Nanobody variants against thioredoxin-like protein slr0233

The target is thioredoxin-like protein slr0233: MAVKKQFANFAEMLAGSPKPVLVDFYATWCGPCQMMAPILEQVGSHLRQQIQVVKIDTDKYPAIATQYQIQSLPTLVLFKQGQPVHRMEGVQQAAQLIQQLQVFV

The starting nanobody binder, numbered sequentially along its chain: QVQLQESGGGLVQAGGSLRLSCAASGFISSIRGEGWYRQAPGKEREFVAAINSGGITYYADSVKGRFTISRDNAKNTVYLQMNSLKPEDTAVYYCAAFVIIRSEFDDYWGQGTQVTVSS

Backbone model:
């Protein structure tokens, strides 16, 4: 049974990335999501050769959030070759994030 | 930001060919991938073809062997060469691109160009 593609650009970004992609699912009204911004800058800088960090506004792209079953914000999902391999819900500290992500890079 | 302008649609007889163009302008250096989608009346929009920044191409099964996507980086234009056209290829064809700017994912769509394949 064919599944309609309603997120084609996002899925192609994930599949075409030579590095794992850490996606931050957020919304502008989400206070805890704002706490993640400086943390993700730190993580992205530390792991810049190993991962790509991408943020996506779930209010702007609700179908993408639904496709990946995002039920709380913030949610971080690590993708390798287009497939989700690790999911972390809620605010994460930078050192803990780096430690968890290094398992997959 | 990024603007996409399609051209090349029209009326063609079955078995014929058309070449669609999608010219990109604005912050085009941030484009990481581009593609073509189509929508027939009363149907969902469906994937046709895509090309990423590394030149890797993808095609829907229904168009493989008949359609070719390509990019001219000097003109910032993506093409869809459509050969052996069938009436079921009749649709509005949309160009799309995605960007990542300051880590933020965003996408852009053209306004569409009509392709009508008559029998």
């Amino acid at each position: 049974m064919a599944v309609k593609k309603q997120f084609a650009n996002f899925a192609e970004m994930l599949a075409g990335s030579p590095k794992p992609v850490l996606v931050d699912f957020y919304a502008t009204w989400c206070g805890p999501c704002q706490m993640m911004a400086p943390i993700l800058e730190q993580v992205g800088s530390h792991l810049r050769q190993q991962i790509q960090v991408v943020k996506i506004d779930t209010d702007k792209y609700p179908a993408i959030a639904t496709q990946y079953q995002i039920q709380s914000l913030p949610t971080l999902v690590l993708f390798k070759q287009g497939q989700p391999v690790h999911r972390m819900e809620g605010v994460q500290q930078a050192a803990q994030l780096i430690q968890q992500l290094q398992v997959f890079v | 930001q990024v603007q996409l302008q399609e051209s090349g649609g029209g009326l063609v007889q079955a078995g014929g060919s058309l070449r669609l163009s999608c010219a990109a302008s604005g912050f085009i250096s941030s484009i990481r991938g581009e593609g073509w989608y189509r929508q027939a009346p009363g149907k969902e929009r469906e994937f046709v073809a895509a090309i990423n920044s590394g030149g890797i191409t993808y095609y829907a099964d229904s168009v493989k062997g008949r359609f070719t996507i390509s990019r001219d980086n000097a003109k910032n234009t993506v093409y869809l060469q459509m050969n052996s056209l069938k009436p079921e290829d009749t649709a509005v064809y949309y160009c799309a691109a995605f960007v990542i700017i300051r880590s933020e994912f965003d996408d852009y769509w053209g306004q569409g160009t009509q392709v009508t394949v008559s029998s």

All structures and binding outcomes here are predictions from a modeled interface, not measurements.

Q: In the binder's CDR3, Asp106 forms a salt bridge with target Lys60 and a hydrogen bond with Tyr61, while Asp107 hydrogen-bonds to target Asn9 and Tyr61. What do D106P and D107E do?

A: They are predicted to impair binding severely, so the starting design remains the current lead. No reliable pose emerges. Proline cannot keep the salt bridge and may distort the loop, though either edit could contribute.

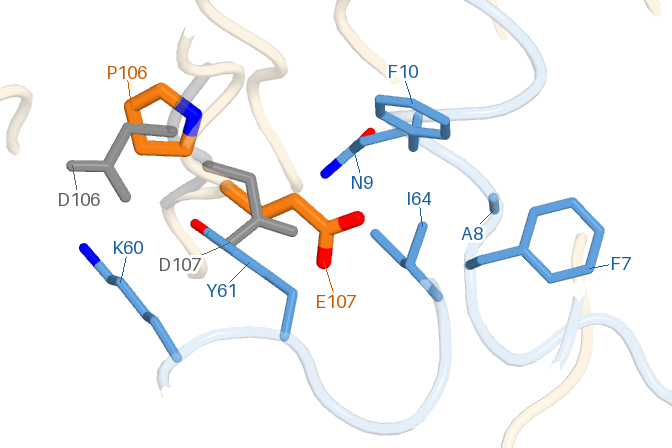
D106P and D107E on the earlier pose near target Asn9, Lys60 and Tyr61, with old side chains gray, new ones orange and target residues blue. Each close-up shows one of several predicted models, with close polar atoms joined by dashes; the description keeps to bonds found in a majority of the models.

Q: CDR3 residue Phe98 rests against target Asn9 and Met13, and binder Ile100 also meets Met13. How do F98Y and I100M fare?

A: Predicted binding is essentially unchanged, and neither edit is kept. Tyr98 retains both contacts, while Met100 moves to target Val54. Preserving an aromatic ring and a hydrophobic chain probably makes the exchange tolerable.

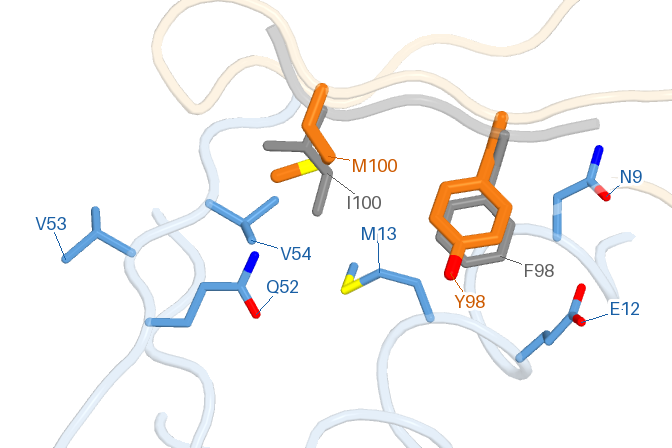
F98Y and I100M beside target Asn9, Met13 and Val54.

Q: Tyr58 in CDR2 grazes target Gly16, and binder Asp107 bonds to target Asn9 and Tyr61. What follows from Y58D with D107R?

A: The candidate comes out level in the prediction and is set aside. In a shifted pose, Asp58 pairs with target Lys5 but sits near the like-charged Glu12. Arg107 loses the side-chain hydrogen bonds yet stays against Tyr61. Gains and losses may cancel.

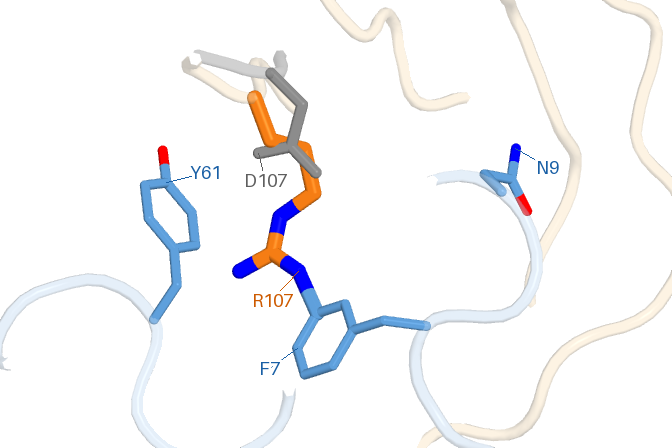
D107R with target Phe7, Asn9 and Tyr61.

Q: CDR3 residue Glu104 hydrogen-bonds to target Tyr26 and lies against Lys55. What if E104Q is paired with D107A, at the position facing target Asn9 and Tyr61?

A: Predicted binding is about the same, so the current lead stays. The pose shifts, with Gln104 bonding to Tyr26 and the Lys55 backbone, and Ala107 touching target Phe7 and Tyr61. Neither negative charge appears essential.

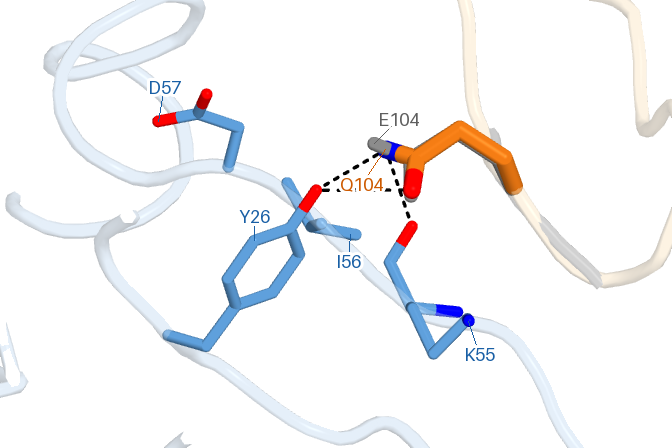
E104Q with target Tyr26 and Lys55.

Q: In CDR2, Gly54 has no steady target contact and Tyr58 only brushes target Gly16. What is the effect of G54A and Y58K?

A: The pair is predicted to improve binding, and this candidate becomes the current lead. Ala54 lightly touches Gly16, Lys58 lies against target Glu12, and binder Arg32, Tyr37 and Phe47 gain contacts. A positive charge beside Glu12 plausibly helps, although the two edits are not tested separately.

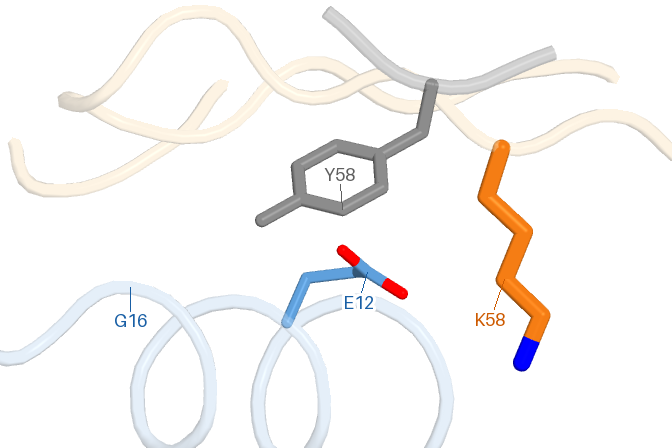
Y58K near target Glu12 and Gly16.

Q: Ala50 in CDR2 skims target Asn9 and Glu12. Phe105 in CDR3 nestles among target Phe10, Met13, Ile56 and Tyr61, its backbone bonded to that of Lys55. What do A50Y and F105E bring?

A: This candidate is expected to be a much weaker binder and is dropped. The model finds no dependable placement for it. Burying a charge among hydrophobic residues is probably costly, and Tyr50 may add crowding.

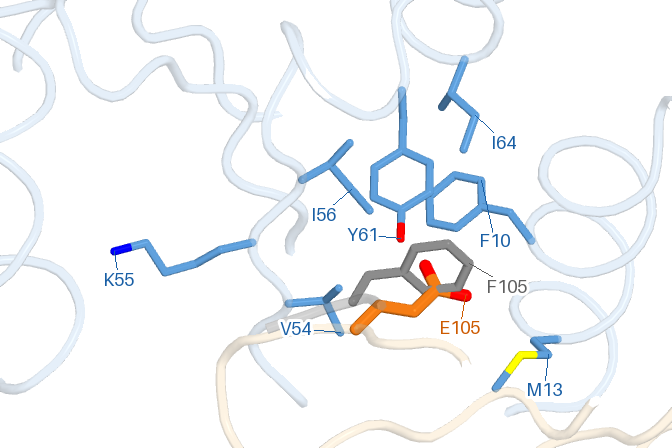
F105E among target Phe10, Met13, Ile56 and Tyr61.

Q: Gly33 in CDR1 makes no lasting contact, and binder Asp107 now holds target Tyr61 through packing and a backbone hydrogen bond. How do G33H and D107I compare?

A: They come out ahead in the prediction, and both join the current lead. His33 reaches target Asn9, Glu12 and Met13, while Ile107 adds target Phe7 to its Tyr61 contacts. Binder Ser53 also bonds to the target's Gly16 backbone. Filling space at 33 and offering the aromatic rings a nonpolar neighbor may both help.

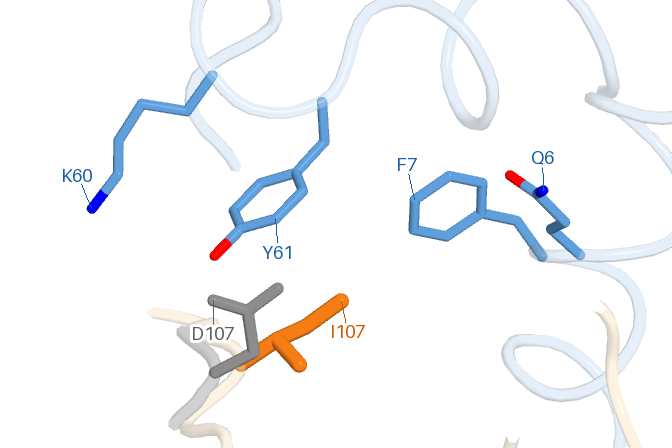
D107I beside target Phe7 and Tyr61.

Q: Binder Phe98 covers target Asn9 and Met13, and binder Glu104 engages target Tyr26 and Lys55. What happens with F98A and E104A?

A: Predicted binding is sharply reduced, and the edits are discarded. Ala98 scarcely reaches Asn9, and Ala104 only grazes Lys55. The pose shifts, taking binder His33 off Asn9 and Met13. The methyl groups seem too small to support the interface.

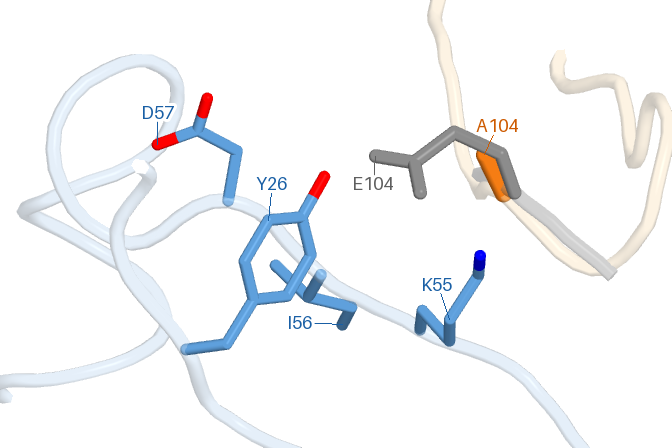
E104A with target Tyr26 and Lys55.

Q: Ser103 in CDR3 pairs backbone to backbone with target Lys55. What does S103I do alongside F98A, at the binder site facing target Asn9 and Met13?

A: The candidate falls far behind the current lead in the prediction. Ile103 keeps the backbone bond and adds packing with target Val53 and Lys55, but Ala98 loses Met13, and binder Asn52 and Ser53 lose their hydrogen bonds. Two large setbacks sharing F98A suggest that the ring matters.

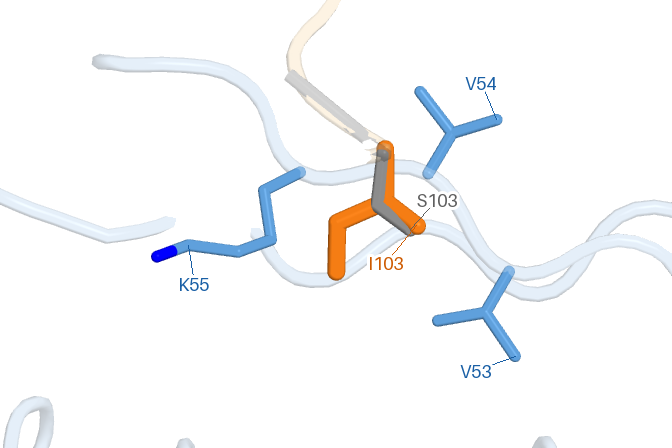
S103I along target Val53, Val54 and Lys55.

Q: Binder His33 touches target Asn9, Glu12 and Met13, while binder Ile107 meets target Phe7 and Tyr61. Where do H33F and I107L leave the design?

A: Predicted binding holds steady, and the current lead is retained. Both replacements reproduce the old contacts, suggesting that these sites accept other side chains of similar size.

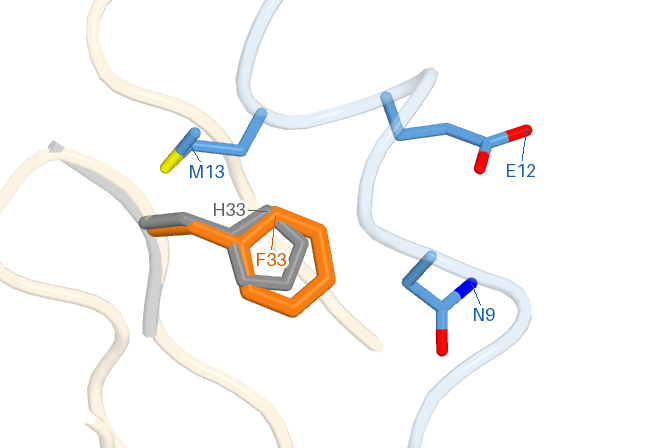
H33F against target Asn9, Glu12 and Met13.

Q: Binder Lys58 lies on target Glu12, and binder Phe105 contacts target Phe10, Met13, Ile56, Tyr61 and Ile64. What comes of K58R and F105I?

A: They are predicted to weaken binding and are not kept. Arg58 gains a salt bridge with Glu12 and a hydrogen bond to target Asn9. Ile105 picks up target Val54 but loses Tyr61 and Ile64. Poorer filling of this hydrophobic patch probably outweighs the new polar contacts.

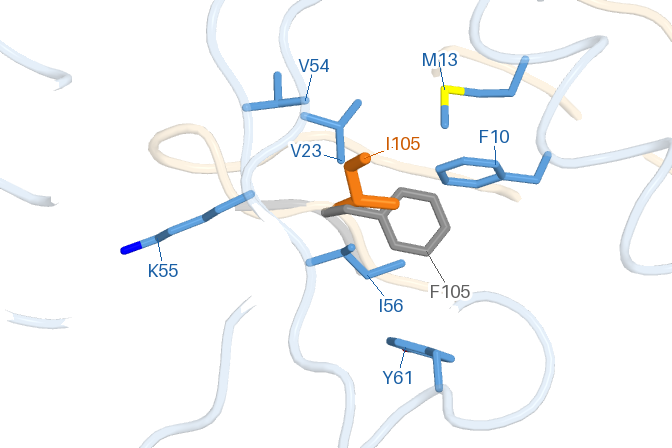
F105I among target Phe10, Met13, Val54, Ile56 and Tyr61.

Q: Binder Ser103 bonds to the target's Lys55 backbone, and binder Ile107 leans on target Phe7 and Tyr61. How do S103N and I107E fare?

A: The candidate is expected to be a weaker binder, so the current lead stands. Asn103 adds a hydrogen bond to target Gln52 and contact with Val53, whereas Glu107 loses Phe7. A carboxylate likely suits that aromatic surface less well than isoleucine.

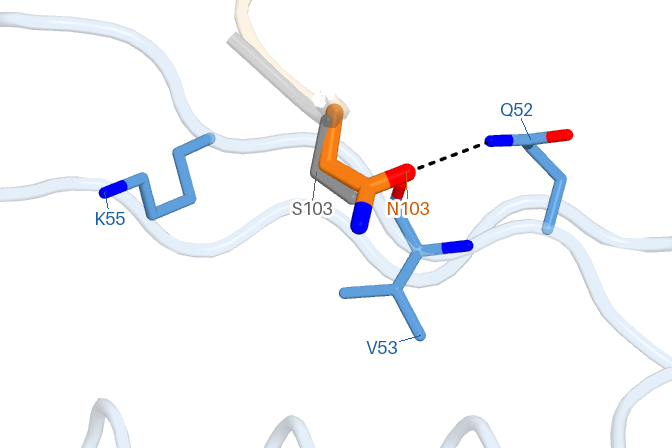
S103N with target Gln52, Val53 and Lys55.

Q: With binder Phe98 on target Asn9 and Met13, and binder Ile107 on target Phe7 and Tyr61, what do F98W and I107E do?

A: Predicted binding is greatly reduced, and both are dropped. Trp98 keeps only Asn9 and Glu107 only Tyr61, while binder Asn52 and Ser53 lose their hydrogen bonds. Tryptophan may be too bulky here, compounding any cost of the glutamate.

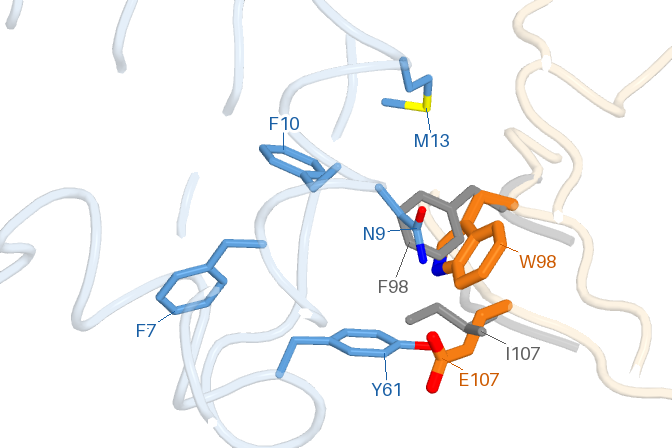
F98W and I107E near target Phe7, Asn9, Met13 and Tyr61.

Q: Asn52 in CDR2 hydrogen-bonds to the target's Glu12 backbone, and binder Phe105 occupies the patch around target Phe10 and Ile56. What is the effect of N52H with F105Y?

A: The pair comes out far behind in the prediction and is rejected. His52 loses the bond and merely brushes target Gly16. Tyr105 stays in the patch but loses target Tyr61 and Ile64. The missing bond and a hydroxyl in nonpolar surroundings could each contribute.

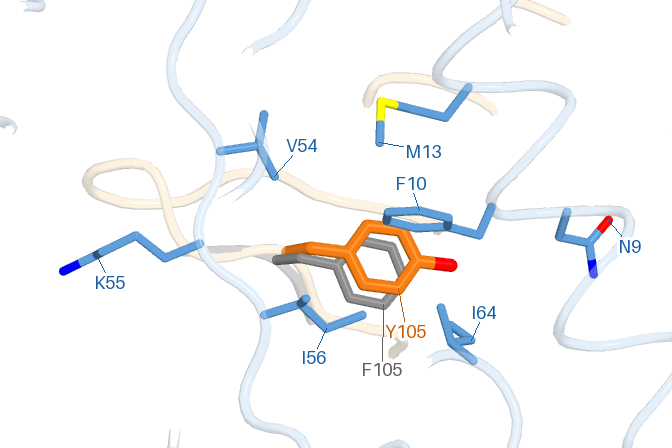
F105Y among target Phe10, Met13, Ile56 and Ile64.

Q: Binder Ser103 and Phe105 both bond to the target's Lys55 backbone, with the ring in the hydrophobic patch. What follows from S103I and F105Q?

A: These edits are predicted to weaken binding drastically, leaving the current lead in place. No trustworthy pose is available to inspect. Glutamine is polar but neutral, hinting that position 105 needs hydrophobic character as well as an absence of charge.

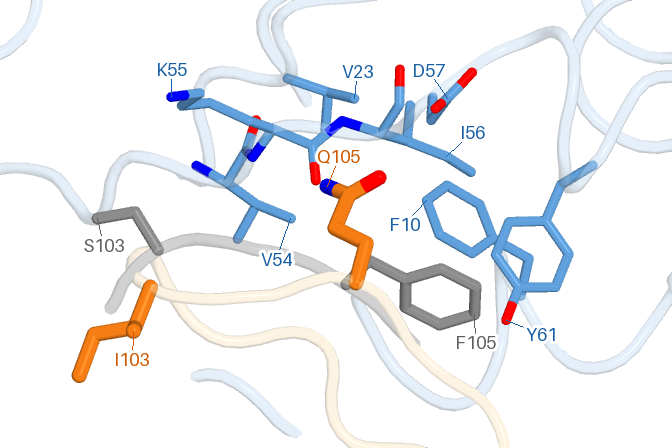
S103I and F105Q on the earlier pose near target Phe10, Lys55, Ile56 and Tyr61.

Q: The binder's own Ile56, in CDR2, has no steady contact, while its Ile107 touches target Phe7 and Tyr61. What happens with I56E and I107L?

A: Predicted binding is reduced, and neither edit carries forward. Glu56 grazes target Ala15, and Leu107 keeps Tyr61 but loses Phe7. Because leucine is tolerated alongside H33F, I56E or the combination may be responsible, but the contacts do not show why.

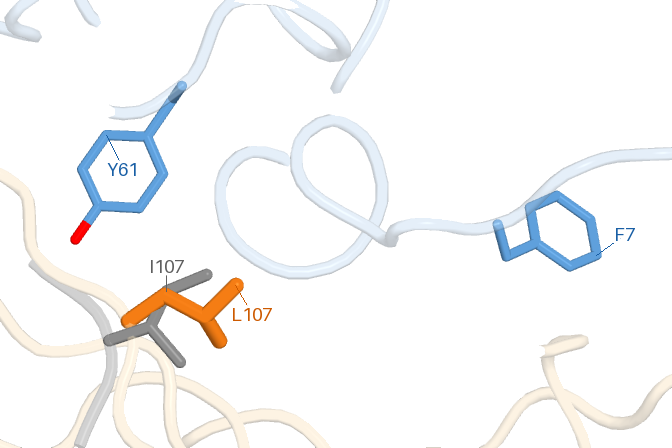
I107L beside target Phe7 and Tyr61.

Q: Binder Phe98 sits on target Asn9 and Met13, and binder Ile100 now touches target Val54. How do F98Y and I100V compare?

A: The prediction shows little difference, so the current lead remains. Tyr98 adds target Phe10 and a hydrogen bond to the Gln6 backbone, and Val100 keeps Val54. The new bond may only repay the cost of taking the hydroxyl out of water.

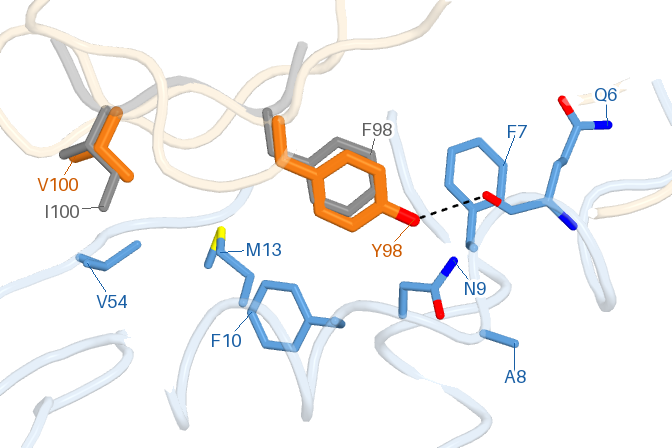
F98Y and I100V with target Gln6, Asn9, Phe10, Met13 and Val54.

Q: Binder His33 lies against target Asn9, Glu12 and Met13, while Arg102 in CDR3 has no stable target contact. What do H33M and R102G do?

A: They are predicted to strengthen binding, and both enter the current lead. Met33 touches the same residues and Gly102 makes no steady contact, so the contacts do not explain the gain. Flexible methionine might fit more closely, or glycine might ease the loop's turn.

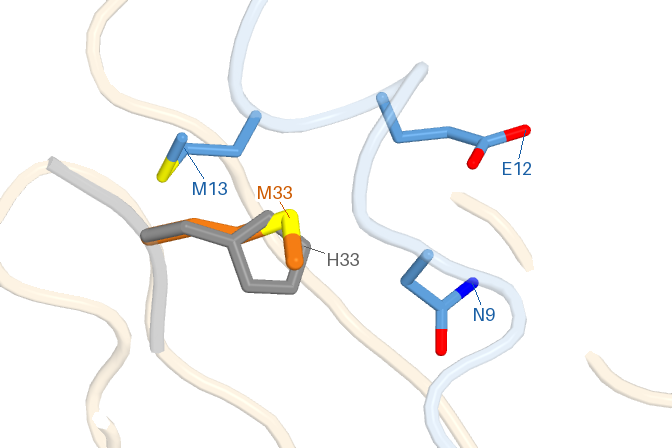
H33M against target Asn9, Glu12 and Met13.

This last candidate is the best overall and is expected to be a much stronger binder than the start. It carries G33M, G54A, Y58K, R102G and D107I: QVQLQESGGGLVQAGGSLRLSCAASGFISSIRMEGWYRQAPGKEREFVAAINSAGITKYADSVKGRFTISRDNAKNTVYLQMNSLKPEDTAVYYCAAFVIIGSEFDIYWGQGTQVTVSS

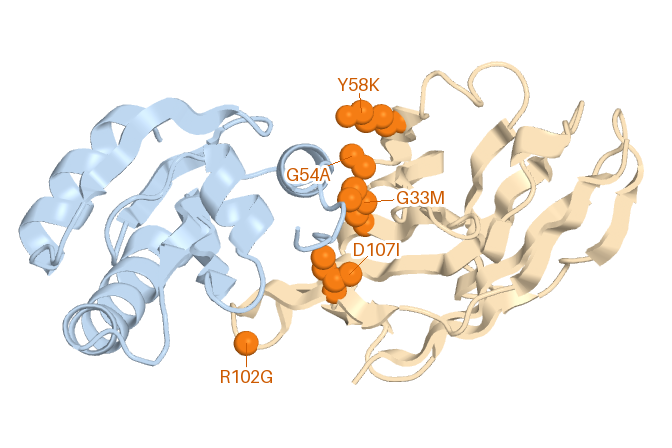
The final complex, with the target pale blue, the binder pale orange and side chains that differ from the start as orange spheres.

The predictions favor a binder anchored by CDR3, although paired edits make each position's role an inference. Binder Phe105 fills the patch formed by target Phe10, Met13, Ile56, Tyr61 and Ile64, and phenylalanine or tyrosine at 98 covers target Asn9 and Met13. Binder positions 103 and 105 pair with the target's Lys55 backbone, glutamate or glutamine at 104 bonds to target Tyr26, and binder Asp106 bridges to target Lys60. Isoleucine at 107 suits target Phe7 and Tyr61, while position 100 accepts several hydrophobic side chains.

Outside CDR3, the predictions favor methionine at binder position 33, accompanied by glycine at 102 in CDR3, along with lysine at 58 facing target Glu12 and hydrogen bonds from binder Asn52 and Ser53 to the target's backbone. They disfavor candidates that replace Phe105, even with tyrosine, or that carry alanine or tryptophan at 98, proline at 106 or glutamate at 107.